Sequence edits in a minibinder against an MpsC domain-containing protein

The target is the Na+-translocating membrane potential-generating system MpsC domain-containing protein from Bacillota.

Target sequence: MGDNLINAFSREKTKPKLSEQQRKKLQHEFKLHMEQYFKQKLGKGVDYTKVTICEDMLVIRGEGFLTEPEKFIAQTPSGRRTIRAARSHVALQHFQDNIRYFEEKLGAKVIHNIGGMEPDKDFWMNTLIFDRSFT

Starting binder sequence: GRRRDDADEELAEAKREIGIQGDFLIFLLSVYREIIREQLAEIDASGANSEAARAAKRQILAEAADFRPQARRQFDLSPERMLRRARRRARRR

Co-folded model of the target and the binder:
Amino acid sequence: MGDNLINAFSREKTKPKLSEQQRKKLQHEFKLHMEQYFKQKLGKGVDYTKVTICEDMLVIRGEGFLTEPEKFIAQTPSGRRTIRAARSHVALQHFQDNIRYFEEKLGAKVIHNIGGMEPDKDFWMNTLIFDRSFT
Amino acid sequence: GRRRDDADEELAEAKREIGIQGDFLIFLLSVYREIIREQLAEIDASGANSEAARAAKRQILAEAADFRPQARRQFDLSPERMLRRARRRARRR
Repeated sequence: MGDNLINAFSREKTKPKLSEQQRKKLQHEFKLHMEQYFKQKLGKGVDYTKVTICEDMLVIRGEGFLTEPEKFIAQTPSGRRTIRAARSHVALQHFQDNIRYFEEKLGAKVIHNIGGMEPDKDFWMNTLIFDRSFT
Repeated sequence: GRRRDDADEELAEAKREIGIQGDFLIFLLSVYREIIREQLAEIDASGANSEAARAAKRQILAEAADFRPQARRQFDLSPERMLRRARRRARRR
């Protein structure tokens, strides 16, 4: 019984926080990964992607993600509702395709996945929360 | 030779991207149709049989009739434009 408890604590303590250099390298790597992913999946990339690793969070935000037809329809409430619905499907597919990649790279498990978008501002954001802190 | 091979690769990528963008437009249009069906069903479910309800449905259908041709107009399906973009990227390399 005590050996199992000690081993559990030892495993937790052998996963050190990211250095600043490691954090910046992973943020850049994830930015490139996401840009390639969306270009491959939608045939159009994102004008701007920023990835931030802070505490137990991986935050991915993007600007300029809308296709030209989406930009046109974003001007109406029905169009914005359509974009949110269509892009929710894309976001779920992105999560399913990439969860293992993020978990393996960060050595942790995702426990929350939350995202949203502002179609009229051509902006989206996704936050993955993990079962440990990285900073 | 090598210059032509690089241009051929950029052309193939542009064609692939056009195809994927077209597939997404088809999906986007299918989602739009479903949204329109839901809006019409919400009006019917309200139980209202008034001129205001009929006018609201006519407006929704009129906007829907204009939606597909306008969305398609905004989508750049031109292989020539994609080829020019691919060639500009290849030259910068």

All structures and binding outcomes described here are computational predictions, not experimental measurements.

(1) Changing L to Y at position 25 and E to W at position 38 makes the binder far inferior, in predicted binding, to the parent sequence (the best design so far, here the starting one). In the parent's first helix, L25 rests against target P69 and E38 forms a salt bridge with target R81. The variant cannot be placed reliably on the target. Crowding at P69 and loss of the charge pair are both plausible causes, and neither edit is kept.

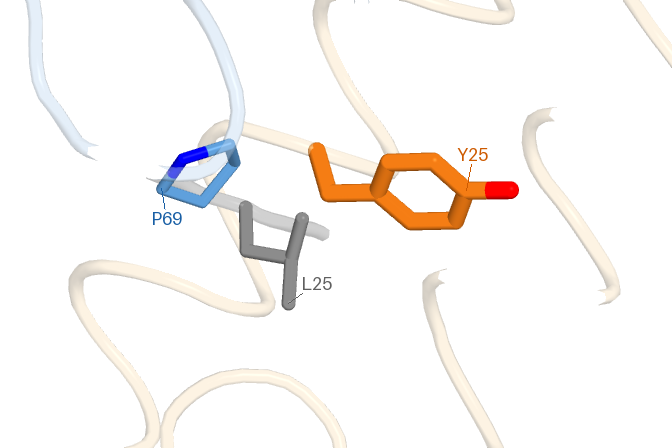
L to Y at position 25 beside target P69, with the old side chain gray, the new one orange and the target's residues blue. Only one of the repeated predictions is pictured each time, with dashes for its possible hydrogen bonds; the discussion ignores those that don't recur across predictions.

(2) The variant with E to S at position 42 and A to F at position 71 shows poorer predicted binding and is set aside. Binder E42 pairs with target R81, whereas S42 makes no lasting contact, and the bridge from binder E38 to the same arginine also disappears. In the second helix, F71 reaches target P69, F72 and I73, where alanine had no steady partner. The lost salt bridges may outweigh this added packing, or the ring itself may fit poorly.

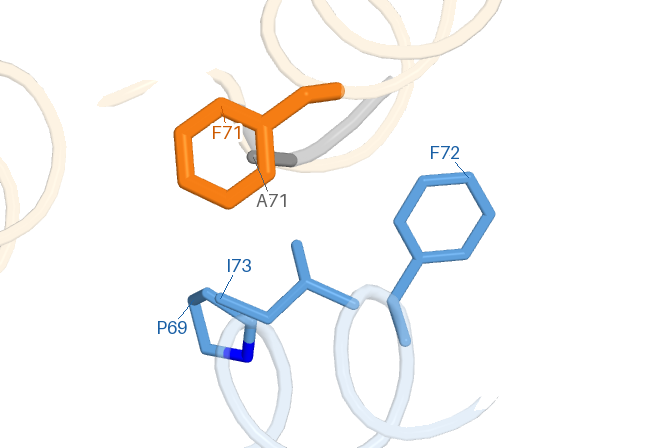
A to F at position 71, with target P69, F72 and I73.

(3) Q to V at position 74 and F to Y at position 75 give a binder predicted to be about on par with the parent sequence, which stays in place. Binder V74 lies against target E68 as the glutamine did, while Y75, in a loop, gives up the contact that F75 made with target P69. Neither original side chain appears essential.

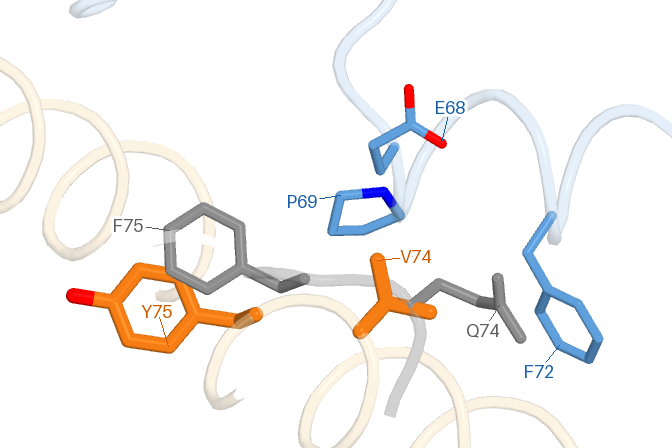
Q to V at position 74 and F to Y at position 75, with target E68, P69 and F72.

(4) Bearing L to N at position 28 and A to E at position 71, the binder is expected to bind far less strongly, and both edits are dropped. Binder L28 sits against target E70 and I73 in the parent, but no dependable binding arrangement emerges for the variant. Asparagine probably suits this partly nonpolar patch less well than leucine, although the new charge at position 71 could also be responsible.

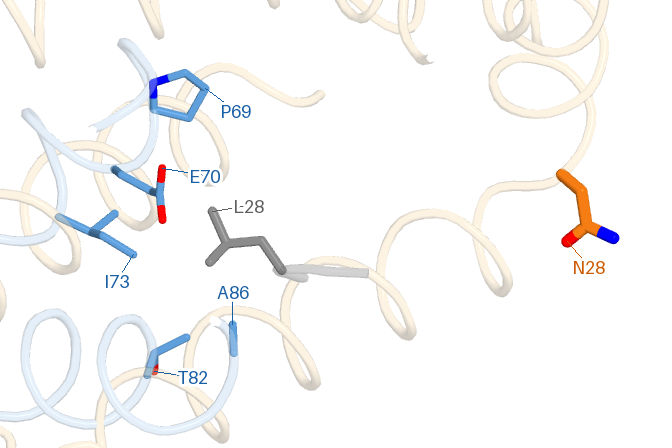
L to N at position 28, with the variant overlaid on the parent's pose beside target P69, E70, I73, T82 and A86.

(5) Together, E to D at position 13 and F to Y at position 67 push predicted binding sharply downward, so the parent sequence stands. Binder E13 has no steady partner, F67 contacts target I73, and the variant's placement is uncertain. Tyrosine adds a hydroxyl that may be costly to bury beside isoleucine, while aspartate favors a helix less than glutamate does. Either could contribute.

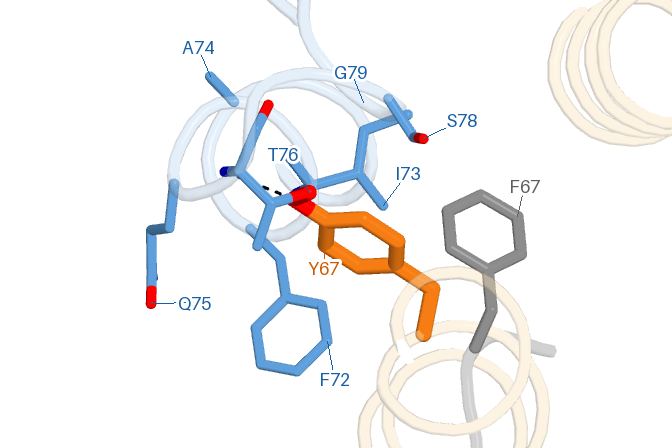
F to Y at position 67, with nearby target residues including F72, I73, Q75 and T76.

(6) In terms of modelled binding, Q to L at position 39 and E to Y at position 42 make the binder far inferior to the parent sequence, and are discarded. Binder Q39 hydrogen-bonds to target S78, and binder E42 pairs with target R81. The replacements can reproduce neither the hydrogen bond at 39 nor the charge at 42, and no convincing complex is obtained. This end of the site seems to prefer polar or acidic partners.

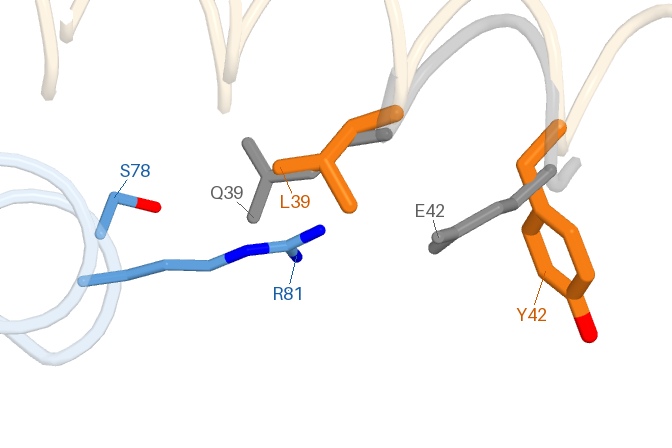
Q to L at position 39 and E to Y at position 42, overlaid on the parent's pose beside target S78 and R81.

(7) The variant with Q to D at position 39 and F to V at position 75 shows better predicted binding and becomes the parent sequence. Binder D39 keeps the hydrogen bond to target S78 and adds a salt bridge to target R81, while binder E42 loses its own bridge to that residue. Binder I35 gains contact with target S78, and V75 lacks the former contact with target P69. A carboxylate that serves both serine and arginine is an attractive explanation, but the two edits are not separated.

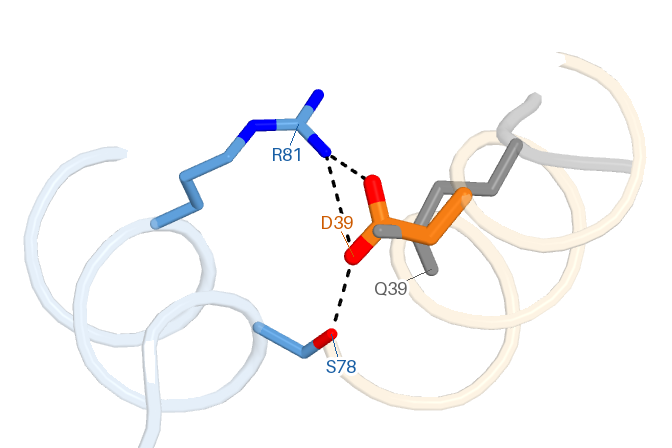
Q to D at position 39, with target S78 and R81.

(8) I to V at position 35 and D to Y at position 66 yield what is predicted to be a better binder than the parent sequence, and both are carried forward. Binder V35 touches target S78, R81 and T82, just as isoleucine did. Y66 loses the contact D66 made with target F72, while binder F67 trades target P69 for Q75 and T76, and binder Q74 picks up target E68. The edited residues' own contacts do not explain the gain, which may reflect a resettling of the second helix.

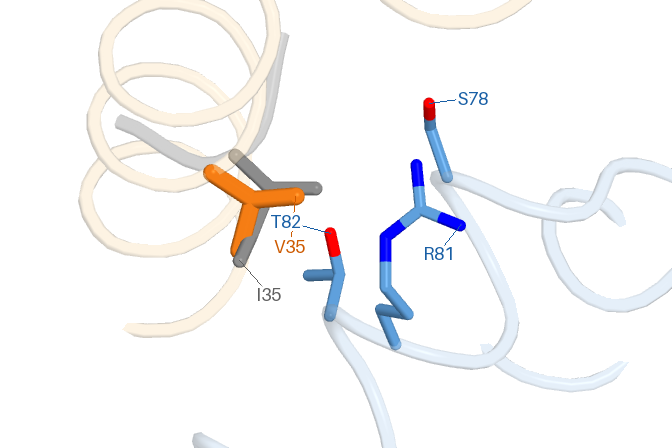
I to V at position 35, with target S78, R81 and T82.

(9) Bearing D to E at position 39 and R to Q at position 92, the binder is predicted to bind more strongly, making it the new parent sequence. Binder E39 retains the hydrogen bond to target S78 and the salt bridge to target R81, and now also packs against both, as binder V35 withdraws from the serine. Glutamate's extra methylene may allow a closer fit. Position 92 has no steady target contact before or after, though removing its positive charge could matter indirectly.

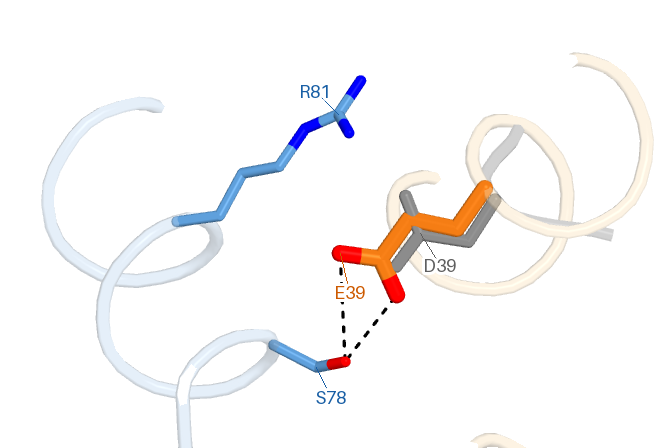
D to E at position 39, with target S78 and R81.

(10) E to A at position 63 and Q to R at position 70 drive computed binding steeply downward and are not retained. In the parent, E63 lies against target T76 and Q70 against target F72, whereas A63 and R70 only graze target I73 and P69, respectively. The binder shifts, so that its Y32 gains a hydrogen bond to target E70 while its F24 leaves target T67 and E70. The original second-helix contacts may therefore help hold the first helix in register.

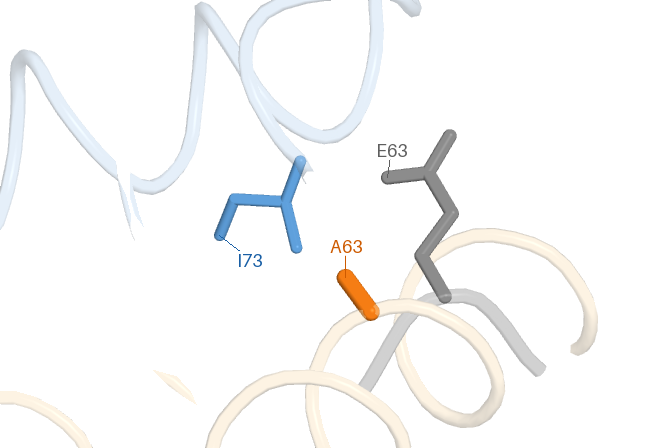
E to A at position 63 near target I73, with the parent binder overlaid on the variant's pose.

(11) For predicted binding, I to V at position 60 and A to Q at position 71 leave the binder far inferior to the parent sequence, which is kept. Position 60 only brushes target S78 in either form, and Q71 loses alanine's marginal contacts with target P69, F72 and I73. Binder E63 and Y66 gain contacts, but binder F24, L28 and Y32 lose target R87, P69 and I73, respectively. Every larger residue tried at 71 accompanies a decline, suggesting limited room, although none is tested alone.

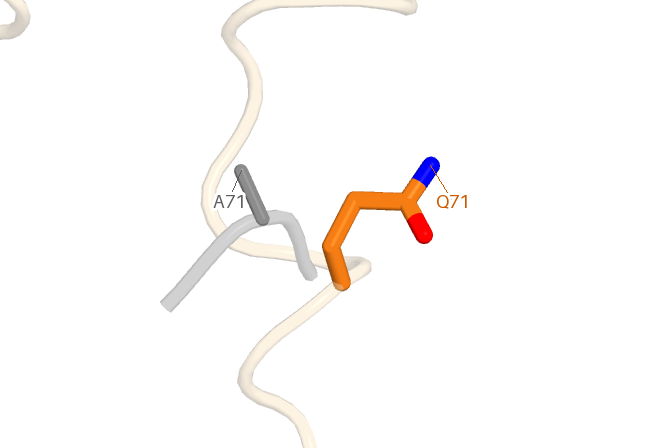
A to Q at position 71, with the parent binder overlaid on the variant's pose and no target residue near enough to draw.

(12) The variant with F to W at position 24 and E to D at position 39 shows poorer modelled binding and is not adopted. Binder W24 keeps phenylalanine's contacts with target L42, T67, E70 and R87, extends to A86 and V90, and hydrogen-bonds to T67 and E70. Binder D39 preserves its polar interactions but loses glutamate's packing, and binder E17 leaves target G43. The richer contacts at 24 do not account for the decline, which could come from accommodating the larger ring or from shortening residue 39.

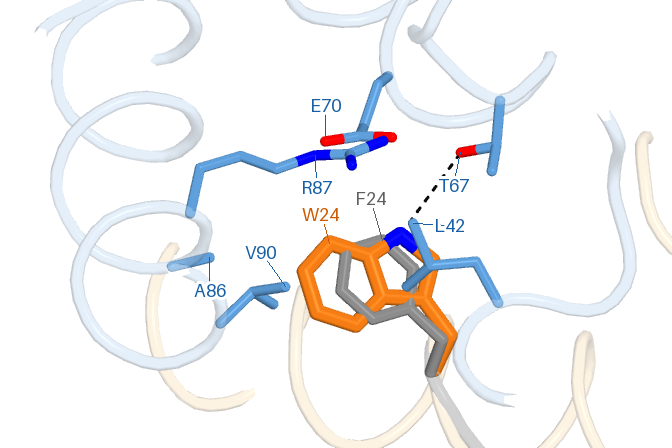
F to W at position 24, with target L42, T67, E70, A86, R87 and V90.

(13) V to N at position 31 and I to S at position 60 produce what is expected to be a far poorer binder than the parent sequence, and both are dropped. Binder V31 nestles against target T82, A85 and A86, whereas I60 only skims target S78. The variant has no well-defined position on the target. Those small, methyl-bearing target side chains offer an amide few hydrogen-bonding partners, though losing I60 might also weaken the binder's own fold.

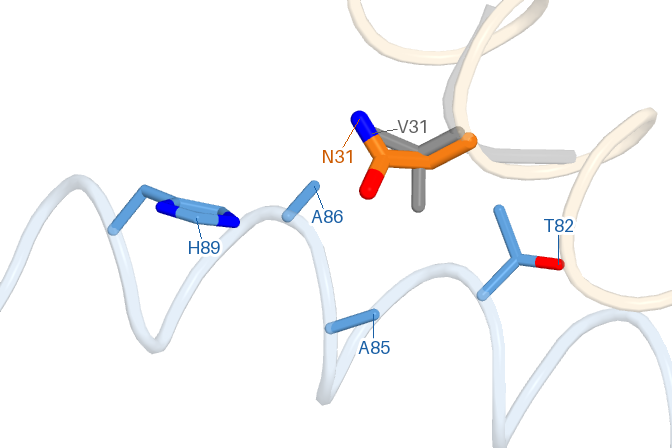
V to N at position 31, with target T82, A85, A86 and H89.

(14) Carrying I to W at position 36 and E to F at position 39, the binder is computed to bind far less strongly, leaving the parent sequence unchanged. Binder I36 lies at the fringe of target S78, while E39 engages both that serine and target R81. No trustworthy complex is found with the two aromatic residues. As in variant 6, a nonpolar residue at 39 accompanies a large loss, though tryptophan's bulk may share the blame.

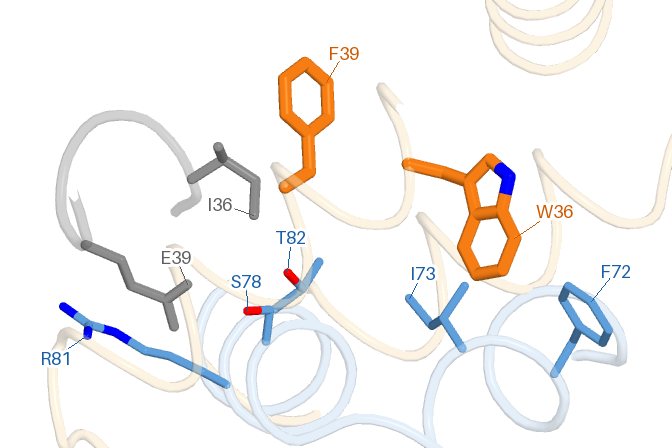
I to W at position 36 and E to F at position 39, overlaid on the parent's pose beside target F72, I73, S78, R81 and T82.

(15) E to W at position 13 and E to N at position 63 send predicted binding far downward, and neither is kept. Binder W13 loses a glancing contact with target K39, and N63 exchanges target T76 for contact with I73 and a hydrogen bond to S78. The binder moves, breaking the salt bridge from its E17 to target K39 and the hydrogen bond from its Q21 to the backbone of target G43. Both variants that replace E63 shift on the target, which suggests a positioning role without proving one.

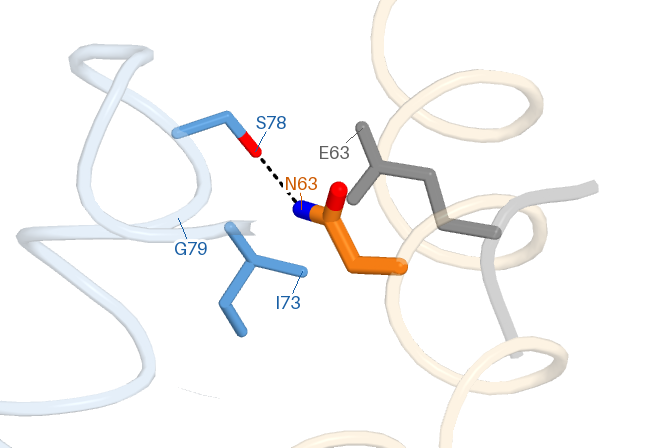
E to N at position 63 near target I73, S78 and G79, with the parent binder overlaid on the variant's pose.

(16) In terms of expected binding, E to D at position 39 and F to M at position 67 leave the binder roughly level with the parent sequence, which is retained. Binder D39 keeps only the salt bridge to target R81. Binder M67 contacts target F72, I73 and T76, where phenylalanine contacted F72, Q75 and T76. A flexible nonpolar side chain thus seems acceptable at 67, and either the shorter acid costs little or methionine compensates for it.

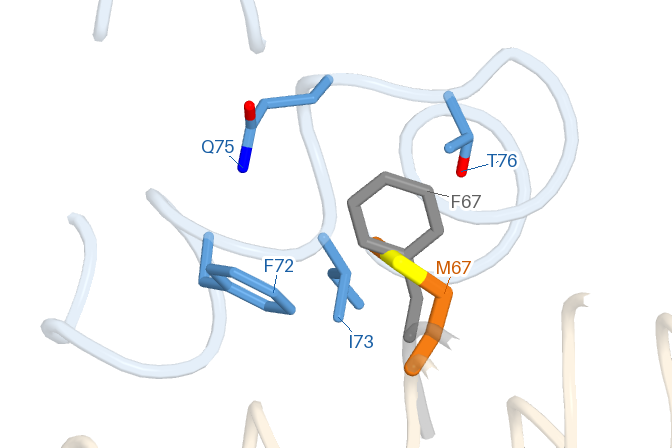
F to M at position 67, with target F72, I73, Q75 and T76.

(17) The variant with F to K at position 27 and V to G at position 31 shows far poorer predicted binding and is rejected. In the parent, F27 covers target A86 and H89, and V31 meets target T82, A85 and A86. The variant settles into no reliable orientation. Lysine brings charge to a largely nonpolar contact, and glycine removes a side chain while tending to loosen helices, so both edits are plausible causes.

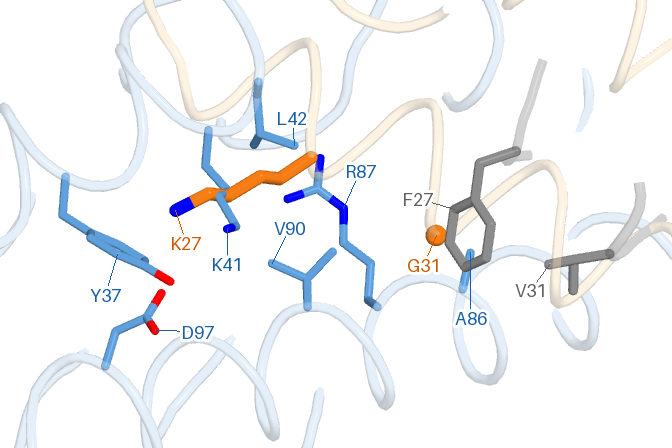
F to K at position 27 and V to G at position 31, overlaid on the parent's pose beside target residues including L42, A86, R87 and V90.

The best design overall is variant 9, whose predicted binding is far better than that of the starting design and whose interface is modelled with confidence. Its net edits are I to V at position 35, Q to E at position 39, D to Y at position 66, F to V at position 75 and R to Q at position 92.

Final binder sequence: GRRRDDADEELAEAKREIGIQGDFLIFLLSVYREVIREELAEIDASGANSEAARAAKRQILAEAAYFRPQARRQVDLSPERMLRRARRRARQR

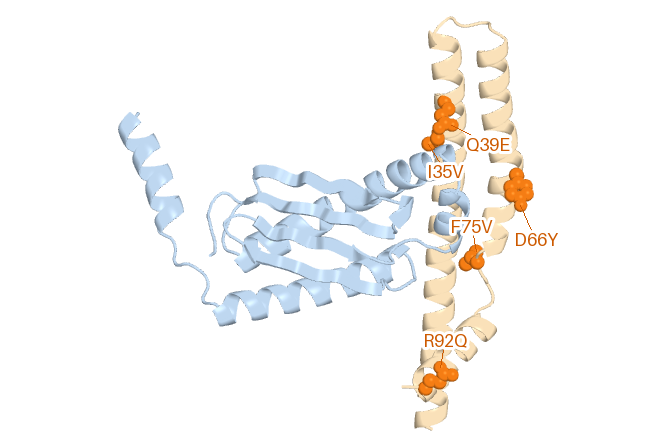
The whole final complex, with the target pale blue, the binder pale orange and side chains that differ from the start as orange spheres.

Against this target, the predictions favor a first helix with a continuous, largely nonpolar face. Binder I20, F24, L25, F27, L28, V31, Y32 and V35 cover the target surface around L42, P69, I73, T82 and A86. Polar interactions flank this face. At one end, binder E17 pairs with target K39 and binder Q21 hydrogen-bonds to the backbone of target G43. At the other, binder E38, E39 and E42 gather around target R81, with E39 also engaging target S78. The second helix adds support through E63, Q70, Q74 and a nonpolar residue at 67, which lie along the target from E68 to T76, while positions 74 and 75 tolerate some variation.

Because every variant carries two edits, the preferences of single positions remain inferences. With that limit, the predictions favor keeping alanine at binder position 71 and glutamate at 63. They argue against polar residues or glycine in place of the nonpolar side chains at 27, 28 and 31, against enlarging 24 or 25, and against replacing the acids at 38, 39 and 42 with bulky or nonpolar side chains.